Design review of an antibody Fv against a TrmB domain protein

The target is a Chloroflexota protein containing the N-terminal domain of the transcription regulator TrmB. The site, recognized here by an antibody Fv, spans a basic helical surface and an acidic strand and loop.

Target sequence: MFGSKQGKQQRLDQYEALLAETPLTAAELAYRLGVPRSTVIRDLPLLEERGLLLSEDEEGRLHMFRRWW

Starting design: VH: QVQLQQWGAGLLKPSETLSLTCAVYGGSVSSNTWSWIRQPPGKGLEWIGEINPNGSPDYNPSLKSRVTMSVDTSKNQFSLKVSSVTAADTAVYFCARDDDILAPMDVWGKGTTVTVSS VL: QSVLTQPPSASGTPGQRVSISCSGSSSKTGILGVWWYQQLPGTAPKLLIFENKKRPSGVPDRFSGSKSGTSASLAISGLRSEDEADYYCAADVLGEAQIVFGTGTKVTVL

The two are predicted to dock like this:
């Protein structure tokens, strides 16, 4: 079983906080959190459950914005 | 400056277990995620899976039931096993380093040819 | 599921520009950060491009990458005979801890 429910929510909080400051790649997010890149790849779609959308730029950085609809 | 040396039995019979080892030089096996990739003769690359620094693997779903990866920190090595092989497992097998900053599979071994006979 | 499709072949004469597409078949934007490998005959693949368009040290700037949506492209400008090789894109499958390779493109220098 991967991560506790509390651990996953803490990671999602961290992605949100980091991406609110600046766009980052999945690899950079993984480095900042100290987790494998595969963990980030599994987690990122869960941000949609928080009403947060991600758009990748030409350099692979993820830009976060809140869904207004 | 990381270099990978790989080895293992190159000729197998159907139903045997393929076992390959990759040694890490110029770095620590504990510092990266490590991948295995294969390439059947005349065909494309197929990702087999990876094993993370915490020892947690991720496998290609099409192979997952037959694949095991492991890390031996005392020998600075990582390994691949593929059980119940058939002729479809005939391929060149590569080990590779995944870099946390750059990209997966940024350093590759030279490959090991594995042939599964009848 | 997720498949990265490339043309099976591409060709050009020395000095020309050759482009190779890499297209996802997913109905969702499930491909994140495309990277590219060159495989010279009889050798292991070598990383050419990561994070869509970044070049590692030692890769000539005549290799360039781009990505828009689920479609990515590798371009080789100033084509040389040593560029004759197989080229593969690769990407993470978002939501799954799986990496997929593209179907591969054989580049021939005429």
């Amino acid at each position: 079983m991967f991560g506790s429910k509390q651990g996953k929510q803490q990671r999602l909080d961290q992605y949100e906080a980091l991406l609110a400051e600046t766009p980052l790649t999945a690899a950079e997010l993984a480095y900042r959190l100290g987790v494998p890149r595969s963990t980030v790849i599994r987690d990122l779609p869960l941000l949609e459950e928080r009403g947060l959308l991600l758009s990748e730029d030409e350099e692979g950085r993820l830009h976060m914005f809140r869904r207004w609809w | 400056q990381v270099q990978l040396q790989q080895w293992g039995a190159g000729l197998l019979k159907p139903s045997e277990t393929l076992s390959l080892t990759c040694a890490v030089y110029g770095g620590s096996v504990s510092s990266n995620t490590w991948s295995w990739i294969r390439q059947p003769p005349g065909k494309g690359l197929e990702w087999i899976g990876e094993i993370n620094p915490n020892g947690s693997p991720d496998y290609n779903p099409s192979l997952k039931s037959r694949v095991t990866m492991s890390v031996d920190t005392s020998k600075n090595q990582f390994s691949l096993k593929v059980s119940s092989v058939t002729a479809a497992d005939t391929a060149v097998y590569f080990c590779a380093r995944d870099d946390d900053i750059l990209a997966p599979m940024d350093v590759w071994g030279k490959g090991t040819t594995v042939t599964v006979s009848s | 599921q997720s498949v990265l499709t490339q043309p099976p072949s591409a060709s050009g004469t020395p000095g020309q520009r050759v482009s190779i597409s890499c297209s996802g078949s997913s109905s969702k934007t499930g491909i994140l950060g495309v990277w590219w490998y060159q495989q010279l005959p009889g050798t292991a693949p070598k990383l050419l491009i990561f994070e869509n368009k970044k070049r590692p040290s030692g890769v000539p700037d005549r290799f360039s990458g781009s990505k828009s949506g689920t479609s990515a492209s590798l371009a080789i400008s100033g084509l040389r005979s040593e560029d004759e090789a197989d080229y593969y894109c690769a990407a993470d499958v978002l939501g799954e801890a799986q990496i997929v390779f593209g179907t591969g493109t054989k580049v021939t220098v005429l």

Every structure and binding outcome described here comes from computation, not experiment. Binder residues carry a VH or VL prefix and are numbered sequentially along each chain; unprefixed residues belong to the target.

On the basic side, the starting design forms salt bridges from VL D92 to R37 and from VH D58 to R42, while VL L94 rests against L44 and P45. The acidic side, E56 through E59, meets VL G33, VL N52, VL K53 and VL K67. Each variant makes one change to the template, the best design at that point, and is compared with it.

Variant 1. VL G33H adds an imidazole ring to a CDR-L1 glycine whose backbone hydrogen-bonds to E56. Predicted affinity falls, and the template stands. The backbone bond survives, but histidine gains no contact and VL L94 loses its packing against L44. Accommodating the ring may shift the Fv enough to loosen another part of the interface.

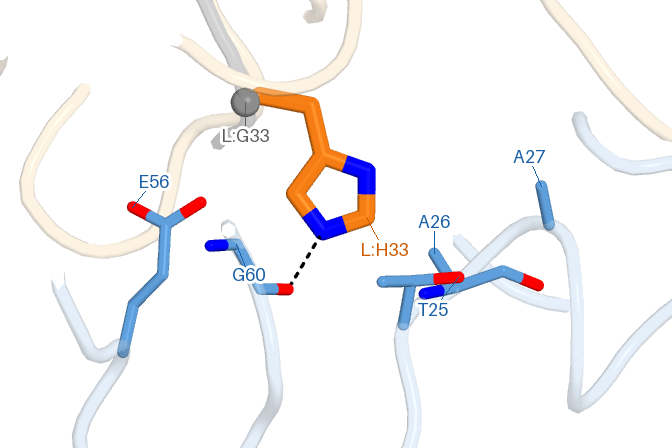
VL G33H near T25, E56 and G60, with the old residue in gray, the new one in orange and target residues in blue. Here and below, any dashes link polar atoms that lie close in one sampled model; some don't hold up in repeat predictions, and the text doesn't count them.

Variant 2. VL G33K puts a long, positive side chain on the same glycine, the backbone partner of E56. The calculation strongly disfavors it, so glycine stays. No reliable binding arrangement emerges. Although lysine might seem suited to an acidic neighborhood, this result and the histidine result together suggest there is little room for a large side chain.

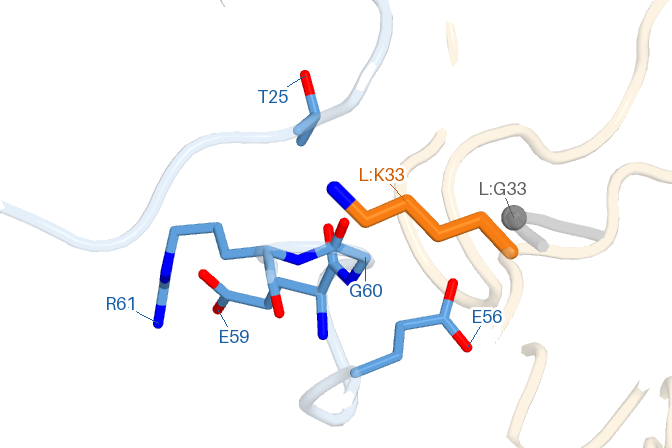
VL G33K laid onto the template's pose, with T25, E56, E59, G60 and R61.

Variant 3. VH N52D turns a CDR-H2 amide that lies against P36 into a carboxylate. Predicted affinity is essentially unchanged, and the change is not kept. Aspartate only grazes P36, which suggests that the original packing contributes little.

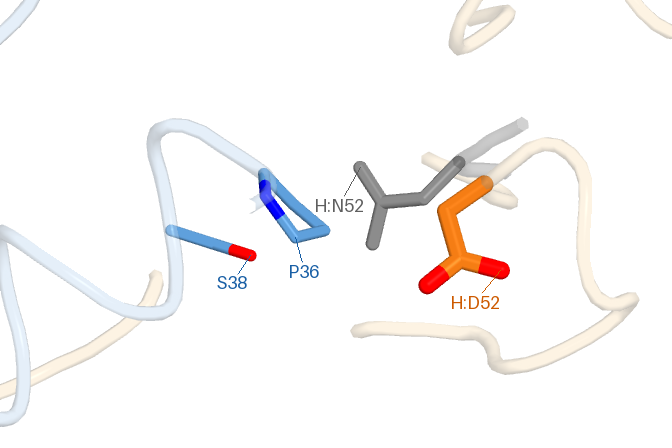
VH N52D beside P36 and S38.

Variant 4. VH N54R places arginine at a CDR-H2 position with no persistent target contact. The calculation shows no real preference, leaving the template as it is. Despite its reach, arginine also finds no lasting partner, so the position probably lies outside the working interface.

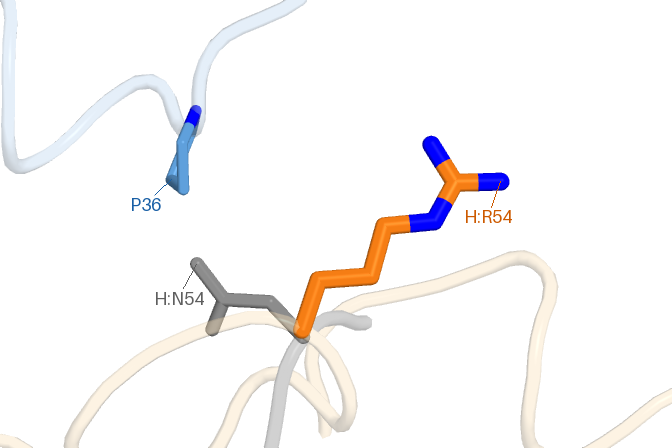
VH N54R shown with P36.

Variant 5. VH P104E replaces the CDR-H3 proline that rests against R37 with an acid. The variant is expected to bind about as well as the template and is not adopted. Glutamate makes only marginal contact with R37, although VH D98 now forms a salt bridge to that arginine. The new pairing may offset the lost proline packing.

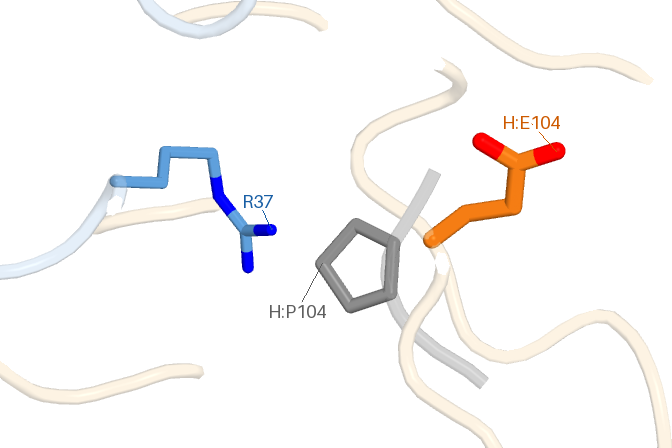
VH P104E next to R37.

Variant 6. VH D58V removes a CDR-H2 carboxylate that hydrogen-bonds to S38 and forms a salt bridge with R42. Predicted affinity holds about level, and aspartate remains. Valine scarcely reaches either residue, and VL L94 loses contact with L44. The polar bonds may be worth little overall, as often happens when water competes for the same groups.

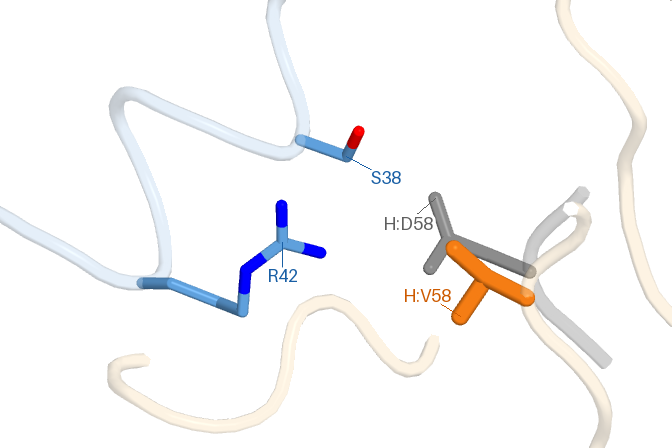
VH D58V with S38 and R42.

Variant 7. VL I99Y substitutes a large aromatic residue for a CDR-L3 isoleucine that just brushes R37. This is expected to reduce affinity sharply, and it is dropped. The variant has no dependable placement on the target, so contacts cannot explain the result. Isoleucine may support the loop or the junction between VH and VL in a space that tyrosine does not fit.

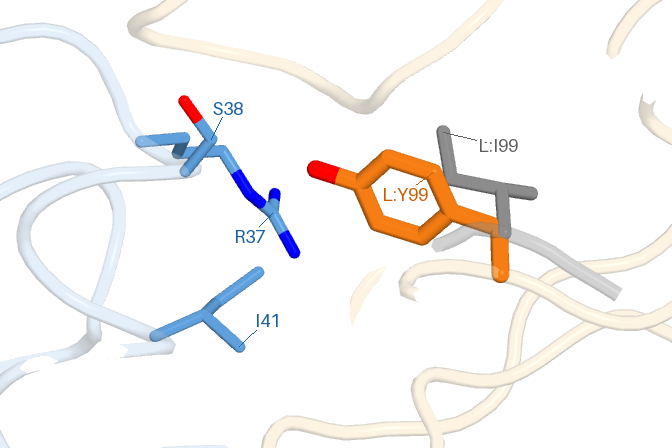
VL I99Y near R37, S38 and I41.

Variant 8. VH D100N neutralizes a CDR-H3 aspartate that makes only glancing contact with A27. Predicted affinity rises, and this variant becomes the template. Asparagine touches A27 just as lightly, so no new contact accounts for the gain. One possibility is that a neutral amide costs less than a charge to withdraw partly from water.

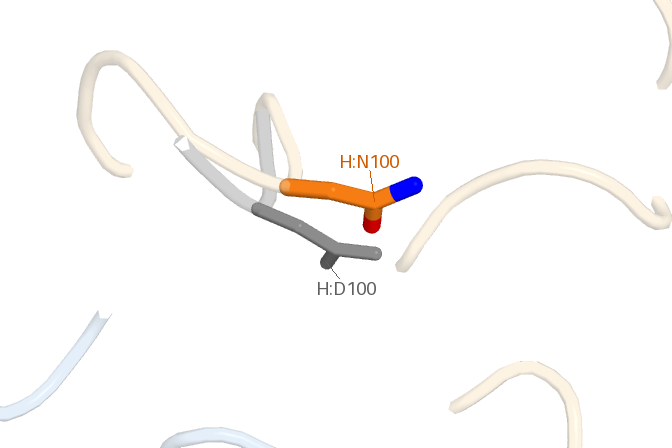
VH D100N, with no target residue close enough to be drawn.

Variant 9. VL E51D shortens a CDR-L2 acid that lies against T25. The calculation favors the change, which joins VH D100N in the template. Aspartate only skims T25, E58, E59 and G60, while VL K53 gains packing against E58. With the charge preserved, the likely benefit is fit: a shorter side chain may let this CDR settle against the acidic loop.

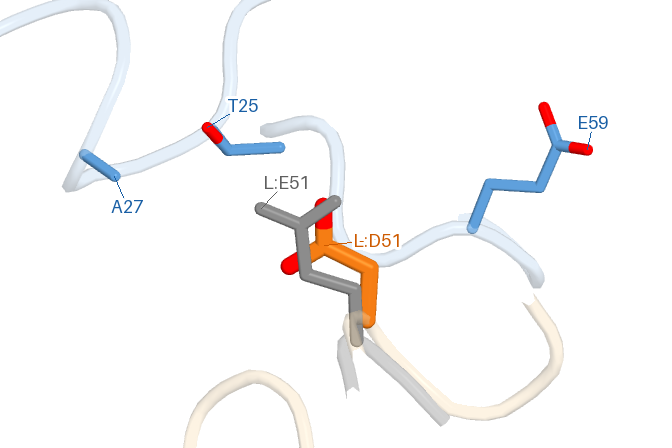
VL E51D with T25, A27 and E59.

Variant 10. VH S56R replaces a CDR-H2 serine that has no consistent target partner with arginine. Expected affinity hardly moves, and serine is retained. The new positive charge sits close to R42. Any repulsion appears to be tolerated, perhaps because solvent screens the two flexible side chains.

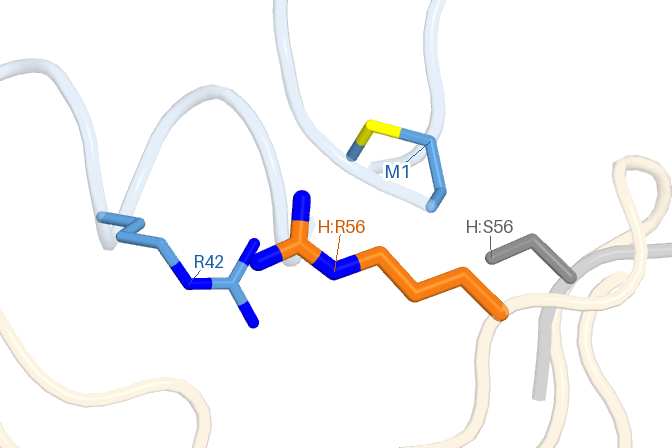
VH S56R shown with M1 and R42.

Variant 11. VL N52I puts a hydrophobic side chain in place of the CDR-L2 amide that hydrogen-bonds to E56 and the backbone of E58. The calculation rates the two about equally, so asparagine stays. Isoleucine packs against E56, E58 and G60. Elsewhere, VL L32 gains contact with E56 and VL A97 loses contact with R42. Nonpolar packing apparently compensates for the missing hydrogen bonds.

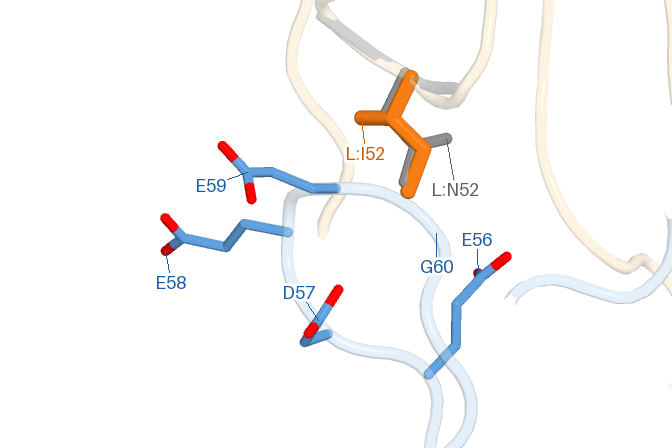
VL N52I beside the stretch from E56 to G60.

Variant 12. VL L32D introduces a carboxylate where a CDR-L1 leucine nestles against I41 and L62. The variant is expected to be a much weaker binder and is discarded. Its position on the target cannot be modelled with confidence. The probable cause is the loss of hydrophobic contact, compounded by the cost of holding a charge against a nonpolar patch near E56.

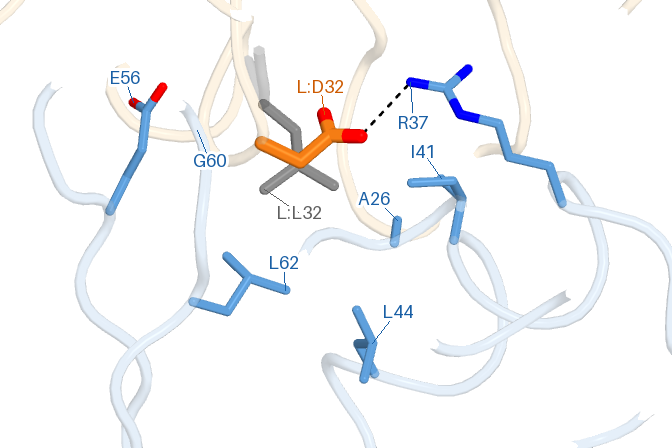
VL L32D with I41, L44, E56 and L62.

Variant 13. VL N52E makes an acid of the asparagine that bonds to E56 and the E58 backbone. Predicted affinity falls steeply, and the template is unchanged. Glutamate hydrogen-bonds to the G60 backbone but brings its charge close to E56. Added contacts from VH E50 to S38, VL L32 to E56 and VL K53 to E59 do not make up the loss. Since isoleucine is tolerated here, repulsion is a likelier explanation than loss of the original hydrogen bonds.

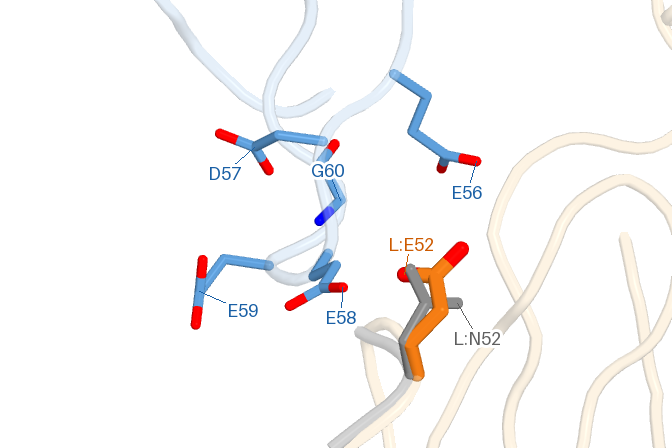
VL N52E alongside E56, D57, E58, E59 and G60.

Variant 14. VL A97V enlarges a CDR-L3 alanine that sits against R42. The calculation disfavors it, and alanine is kept. Valine contacts S38 as well as R42, so no lost contact explains the decline. Its branched side chain may crowd the helix or strain the antibody loop.

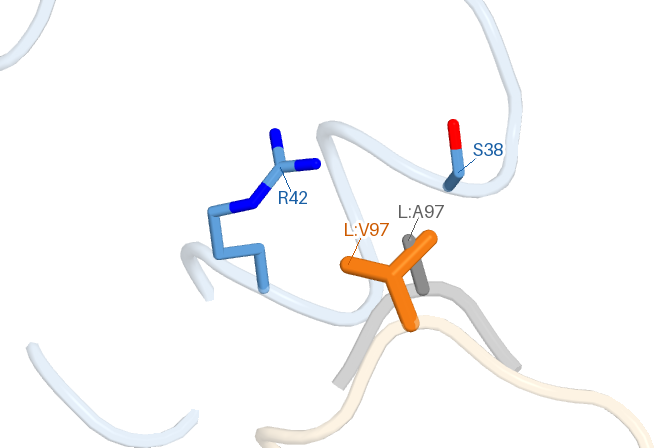
VL A97V near S38 and R42.

Variant 15. VL K53R exchanges one base for another in CDR-L2, where lysine lies against E58 and E59 but forms a salt bridge only with E58. The change is expected to enhance affinity and enters the template. Arginine preserves the packing and pairs with both glutamates. Its broad guanidinium group probably spans neighboring carboxylates more readily than the lysine amine can.

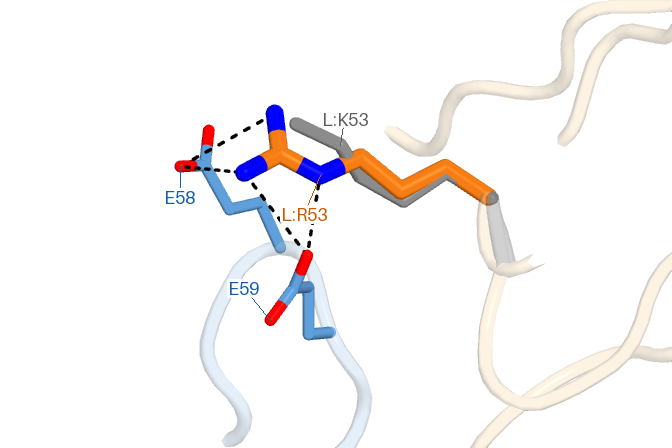
VL K53R with E58 and E59.

Variant 16. VH I101P places proline in CDR-H3, where isoleucine leans on Y31. This variant is expected to be a weaker binder and is set aside. Proline contacts A27, E28 and Y31, but VL K67 loses its packing against E56. The constrained backbone may reshape the loop and alter how the Fv sits, outweighing the wider local contact.

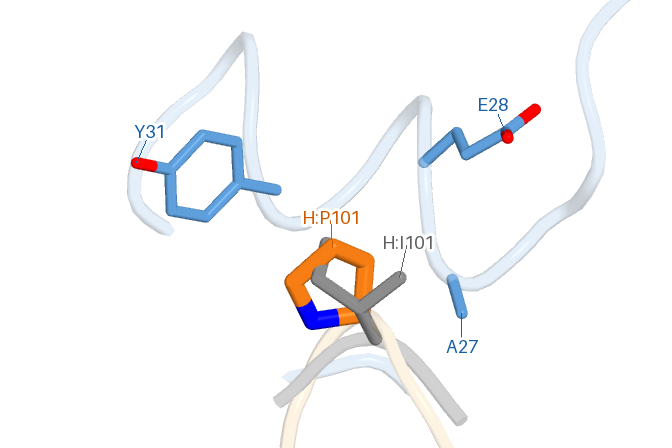
VH I101P beside A27, E28 and Y31.

The best design overall combines VH D100N with VL E51D/K53R. It is expected to be a much stronger binder than the starting design, and its interface is modelled with confidence.

Final design: VH: QVQLQQWGAGLLKPSETLSLTCAVYGGSVSSNTWSWIRQPPGKGLEWIGEINPNGSPDYNPSLKSRVTMSVDTSKNQFSLKVSSVTAADTAVYFCARDDNILAPMDVWGKGTTVTVSS VL: QSVLTQPPSASGTPGQRVSISCSGSSSKTGILGVWWYQQLPGTAPKLLIFDNRKRPSGVPDRFSGSKSGTSASLAISGLRSEDEADYYCAADVLGEAQIVFGTGTKVTVL

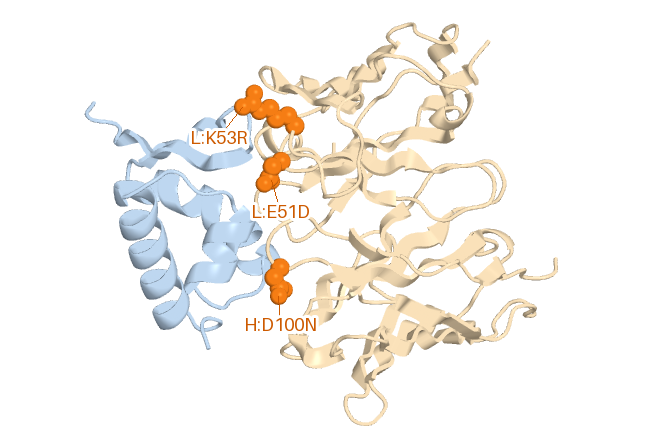
The whole final complex, with the target in pale blue, the binder in pale orange and the side chains that differ from the start as orange spheres.

The predictions favor a binder that meets the acidic stretch with positive or neutral side chains. VL R53 pairs with E58 and E59, and VL K67 pairs with E56. VL 52 accepts asparagine or isoleucine, but glutamate there is strongly disfavored. At VL 51, the shorter aspartate is preferred to glutamate. VL 33 does best as glycine, bonding to E56 through its backbone.

For the nonpolar surface, the predictions favor keeping leucine at VL 32, against L62. The modelled interface also relies on VL L94 against L44 and P45, VL W35 and VL D92 at R37, and a backbone bond from VL G95 to I41, although no variant tests these positions. In CDR-H3, the preferences are neutral asparagine at VH 100 and isoleucine at VH 101, against Y31.

The changes tried in CDR-H2 and at VH 104 make little predicted difference. The calculations argue against acids at VL 32 and VL 52, added bulk at VL 33, VL 97 and VL 99, and proline at VH 101, even where such a change adds contacts.